# Mutating a 68-residue minibinder against LptA

The starting design was a minibinder modelled against the lipopolysaccharide export protein LptA from a Betaproteobacteria bacterium. All structures here were computed, and every verdict on binding is a prediction from a modelled interface, with nothing measured.

Target: MSQATRIKTLCLSLMLGLVSPSLFAERADRTKPMTVEADHFVHDEARRISKFQGKVILSKGSLQIRADELEVIEDQEGYQSATALGKPVEFRQKREAVNEMIEGQARKLFYSARDEIVRLEDAAEMRRVVEGKAADLMQGELIVYDSRKERYEVNRAGSPASSTSAQASNPSGRVRVVIQPKVESKP

Starting binder: MEYRVRARVVVPRPDGSPRRITGTAYIDVDGDTDDEAARRRWVVDRARRILARFLGLPRARIHLEVER

The binder's second strand lay along an LptA strand, with Thr22, Thr24 and Tyr26 making backbone hydrogen bonds to the target's Asp39, Phe41, His43 and Glu45. Binder residues Ala7, Ile21 and Leu51 gathered around LptA's Phe41, while Ala25 and Ile50 met its His43. At either end, the binder's Arg19 formed salt bridges with target Glu37 and Asp39, and its Arg46 with target Glu45.

Each mutant was made from, and compared with, the current lead, meaning the best design up to that point.

## 1. A7H+D28W

A7H+D28W was predicted to impair binding severely, and no reliable pose emerged. On the binder's first strand, Ala7 had rested against target Phe41. On the second, Asp28 had touched target Ala46 and made a backbone hydrogen bond to Glu45. Both replacements were bulkier, so crowding was plausible at either site. The starting design remained the lead.

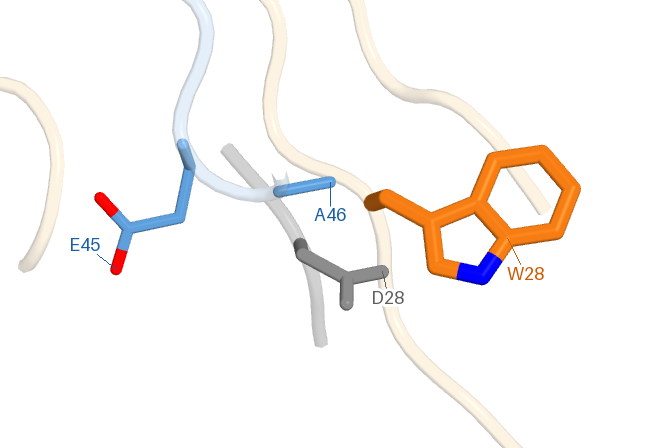
D28W beside target Glu45 and Ala46, with the old side chain gray, the new one orange and target residues blue. Throughout, dashed lines are the polar contacts of just the one model drawn; the text counts only contacts that most of the models share.

## 2. T24E+L55F

This pair gave a predicted gain and became the current lead. Glu24 kept the backbone pairing with LptA's Phe41 and His43 and added contact with its Val42. In the binder's helix, Leu55 had only grazed target Thr35 and Val36, whereas Phe55 packed against target Phe41 and Phe52. An extra ring would suit that aromatic patch, though either mutation could have supplied the benefit.

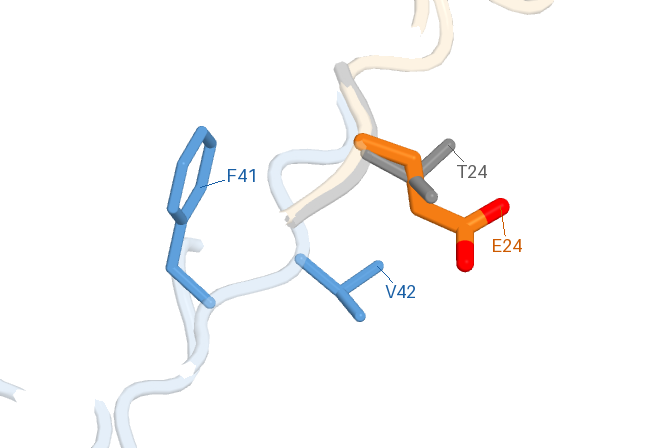
T24E with target Phe41 and Val42.

## 3. R19W

R19W alone was predicted to impair binding. Trp19, on the second strand, still lay against target Glu37 and Ala38 and hydrogen-bonded to Asp39 and the Ala38 backbone. However, it gave up both salt bridges and arginine's hydrogen bonds to the backbone of target Gly54 and Lys55. A neutral ring was apparently a poor substitute for a positive charge that could serve two carboxylates. Arg19 stayed.

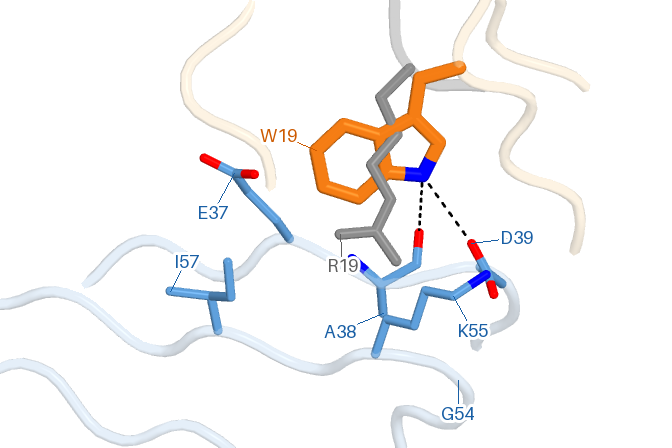
R19W among target Glu37, Ala38, Asp39, Gly54, Lys55 and Ile57.

## 4. A25R+L51G

With A25R+L51G came a large predicted loss, and the model could not place the binder with confidence. Ala25 had faced LptA's His43, and Leu51 had covered its Phe41. Arginine brought a long, charged side chain into a packed site, while glycine removed hydrophobic bulk and may have weakened the helix. Neither was kept.

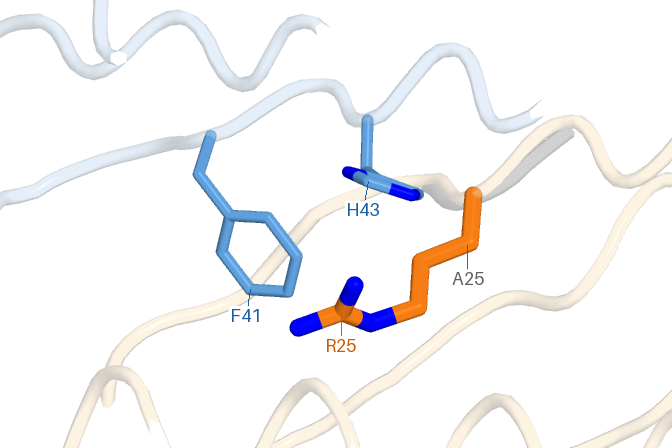
A25R near target Phe41 and His43.

## 5. R13A+E24K

R13A+E24K was predicted to impair binding and was dropped. Loop position 13 only brushed target Glu37, as either arginine or alanine. Lys24 preserved the backbone pairing but lost glutamate's contact with target Val42. That contact may have mattered, although the two changes of charge could also have contributed.

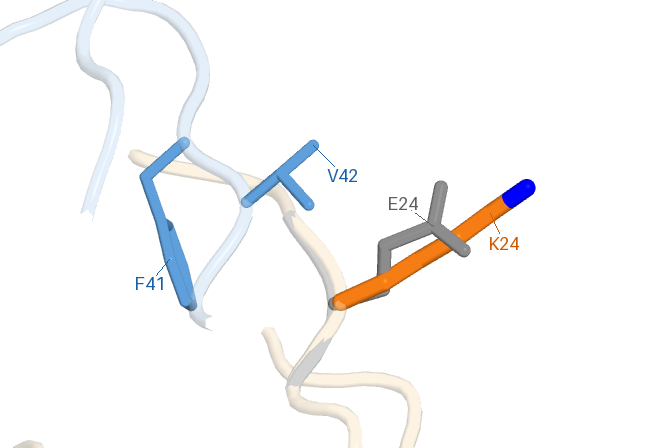
E24K with target Phe41 and Val42.

## 6. Y26L+G31D

The result for Y26L+G31D was a predicted loss, leaving the lead unchanged. Leu26 kept the backbone bonds to LptA's His43 and Glu45, but its side chain met Asp44 instead of Val42. Loop position 31 had no lasting target contact before or after. Losing tyrosine's broad ring was the more visible explanation, though an indirect effect of Asp31 remained possible.

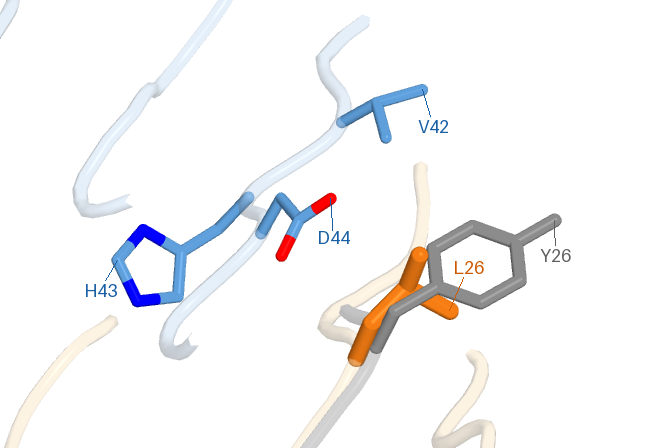
Y26L beside target Val42, His43 and Asp44.

## 7. A25Q+Y26L

Combining A25Q with Y26L was predicted to impair binding. Gln25 packed against target His43 and hydrogen-bonded to its backbone. Leu26 reached Val42 and Asp44 this time but lost the backbone bond to Glu45.

The binder's helix also lost contacts: Ile50 traded target His43 for Glu45, Phe54 lost its backbone bond to Val36, and Arg53 its salt bridge with Glu74. The new hydrogen bond apparently did not offset these changes, and the mutant was discarded.

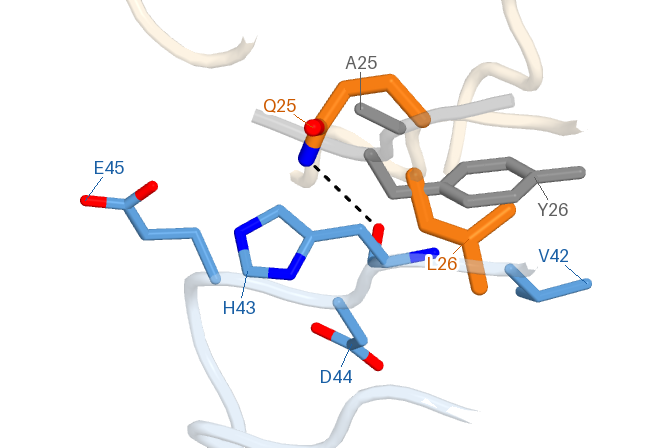
Y26L and A25Q along target Val42, His43, Asp44 and Glu45.

## 8. Y26D+F55Y

Y26D+F55Y produced a large predicted loss, with no dependable pose to inspect. Aspartate removed the ring covering target Val42 and may have been repelled by nearby Asp44. Tyr55 added a hydroxyl where phenylalanine had met target Phe41 and Phe52, which would be costly if buried without a partner. The lead kept Tyr26 and Phe55.

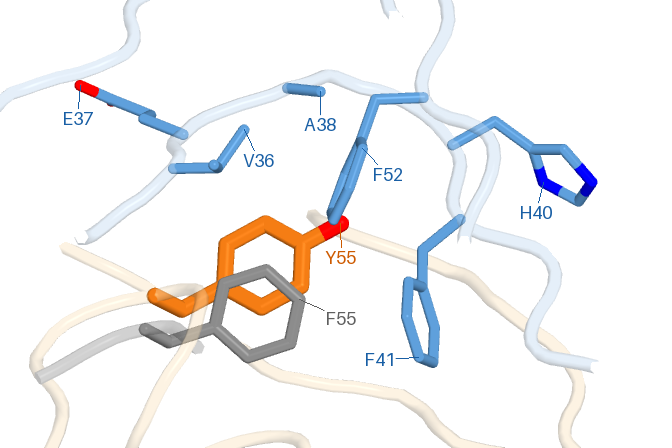
F55Y among target Val36, Glu37, Ala38, His40, Phe41 and Phe52.

## 9. A25H+R53S

This combination was predicted to impair binding sharply and went no further. His25 still contacted LptA's His43, but Ser53 could not replace arginine's salt bridge with its Glu74. As in mutant 7, the binder's Ile50 switched from target His43 to Glu45, and Phe54 lost its bond to Val36. A larger polar residue at 25 may have displaced the helix in both, although R53S confounded that reading here.

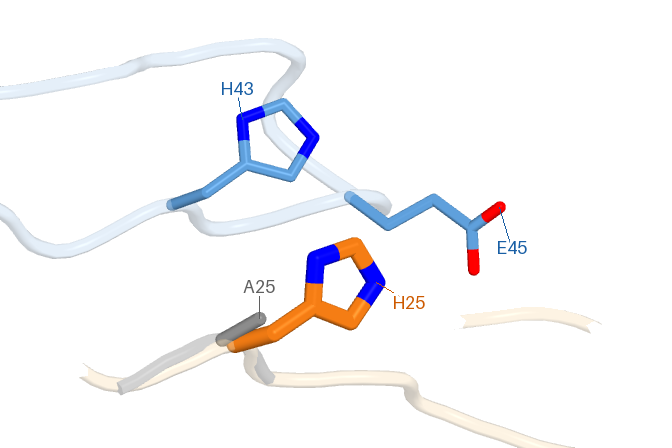
A25H near target His43 and Glu45.

## 10. I21A+A25M

I21A+A25M was predicted to improve binding, and both mutations entered the lead. Ala21 still touched target Phe41 but no longer Ala38. Met25 packed against His43 as alanine had, while the binder's Phe55 lost contact with target Phe52.

The contacts alone did not explain the gain. Flexible, nonpolar methionine may have filled the space by His43 more comfortably than arginine, glutamine or histidine, but each was tested alongside another change.

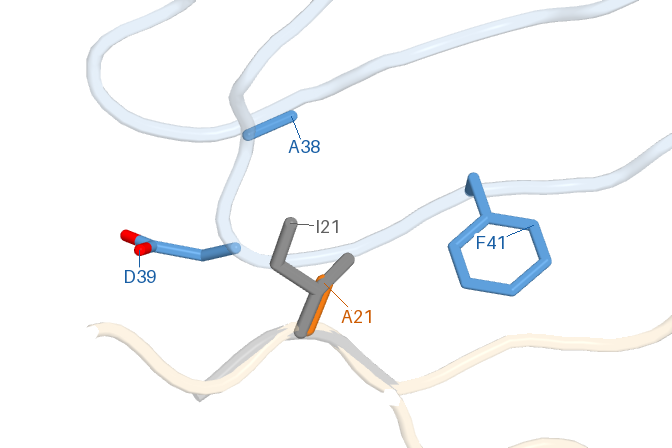
I21A by target Ala38, Asp39 and Phe41, with the old binder laid onto the new pose.

## 11. M25I+L51K

A predicted loss followed from M25I+L51K, so Met25 and Leu51 stayed. Ile25 reached both Phe41 and His43 on the target, but Lys51 made only glancing contact with Phe41, where leucine had packed. Putting a charge beside that ring probably hurt, which would fit mutant 4 if position 51 needs hydrophobic bulk. Isoleucine's own effect could not be separated.

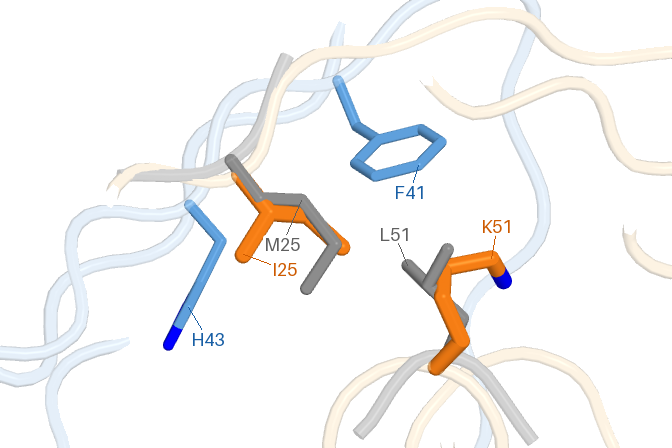
M25I and L51K around target Phe41 and His43.

## 12. V11I+F54I

V11I+F54I yielded a predicted gain and took over as the current lead. On the first strand, Ile11 reached target Glu37, which valine had not steadily touched. In the helix, Ile54 retained the backbone bond to target Val36 and the packing against Phe52, but lost Ser50. The binder's Val9 also gained contact with target Phe41, and Phe55 with Glu37. Together the mutations may have let the binder settle more snugly.

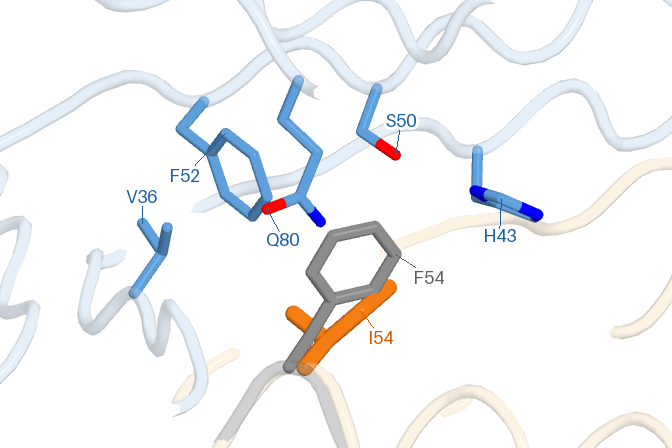
F54I with target Val36, His43, Ser50, Phe52 and Gln80.

## 13. A7N+V9I

A7N+V9I was predicted to impair binding heavily and was set aside. Ile9 contacted LptA's Phe41 as valine had, but Asn7 hardly met the ring. The binder's Phe55 also shifted from target Glu37 to Val36. Together with mutant 1, this suggested that position 7 suits a small nonpolar residue, although neither mutant isolated it.

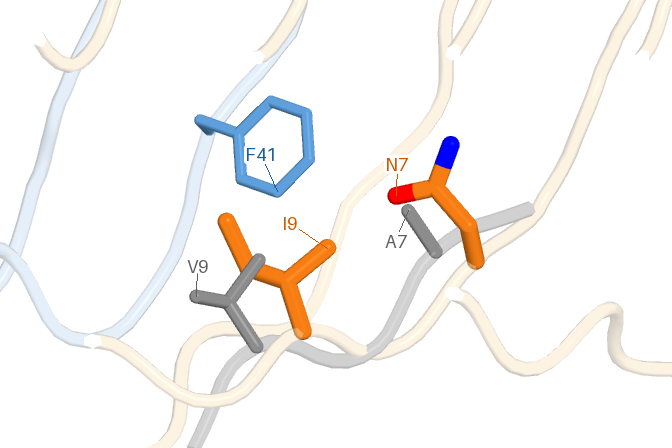
A7N and V9I next to target Phe41.

## 14. G23M

On its own, G23M caused a large predicted loss and left no credible pose. Gly23 sat in the middle of the pairing strand and made only slight contact with target Phe41. Its value probably lay in leaving room for that ring, so that methionine would have obstructed the approach of the two strands. Glycine was retained.

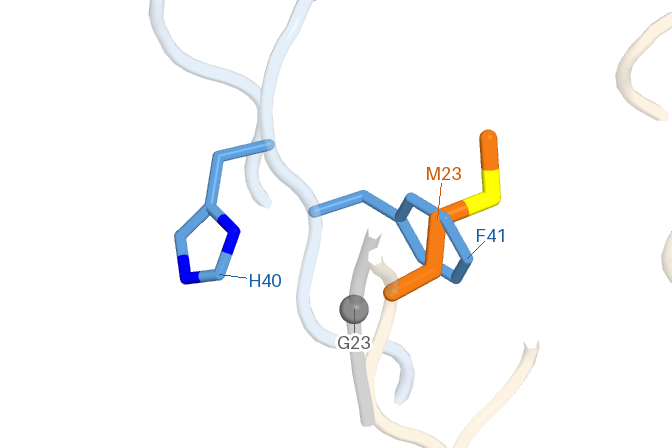
G23M near target His40 and Phe41, with the mutant laid onto the earlier design's pose.

## 15. L64A

L64A was predicted to improve binding and was kept. Position 64, on the binder's third strand, made no persistent target contact as either residue. The contacts therefore offered no explanation, and any effect through the binder's own packing was conjecture.

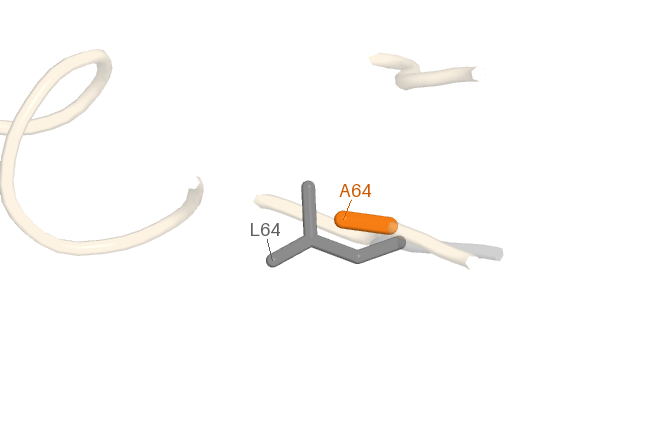
L64A, with no target residue close enough to be drawn.

## What the predictions favored for LptA

Mutant 15 was the best design overall, carrying V11I+I21A+T24E+A25M+F54I+L55F+L64A for a large predicted gain over the start.

Final binder: MEYRVRARVVIPRPDGSPRRATGEMYIDVDGDTDDEAARRRWVVDRARRILARIFGLPRARIHAEVER

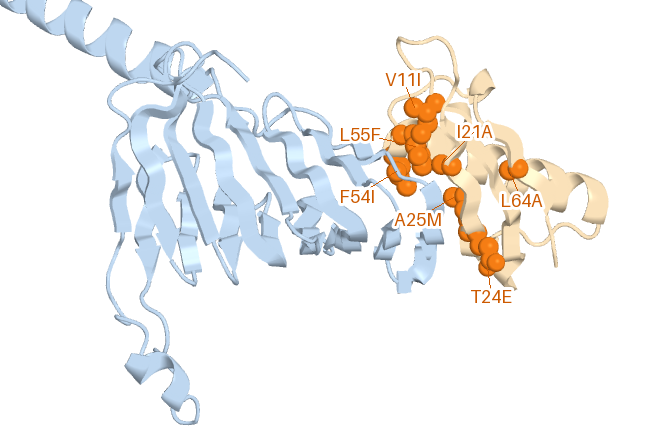
The final complex, with the target pale blue, the binder pale orange and side chains that differ from the start as orange spheres.

The predictions favored a binder that paired with LptA's strand from Asp39 to Glu45 through positions 22, 24 and 26, and enclosed its Phe41. That enclosure combined small residues (Ala7, Gly23 and Ala21) with the hydrophobic Val9, Leu51 and Phe55. Nonpolar Met25 and Ile50 covered target His43, Ile54 met Phe52, and Tyr26 lay across Val42 and Asp44. Position 24 fared best as glutamate. At the ends, binder Arg19 paired with target Glu37 and Asp39, and Arg46, which was never varied, with Glu45.

The clearest things to avoid, each shown by a single mutation, were bulk at position 23 and exchanging Arg19 for a neutral aromatic. Less certainly, since the evidence came from double mutants, the predictions disfavored larger polar residues at 7 and 25, glycine or lysine at 51, and removing the ring at 26.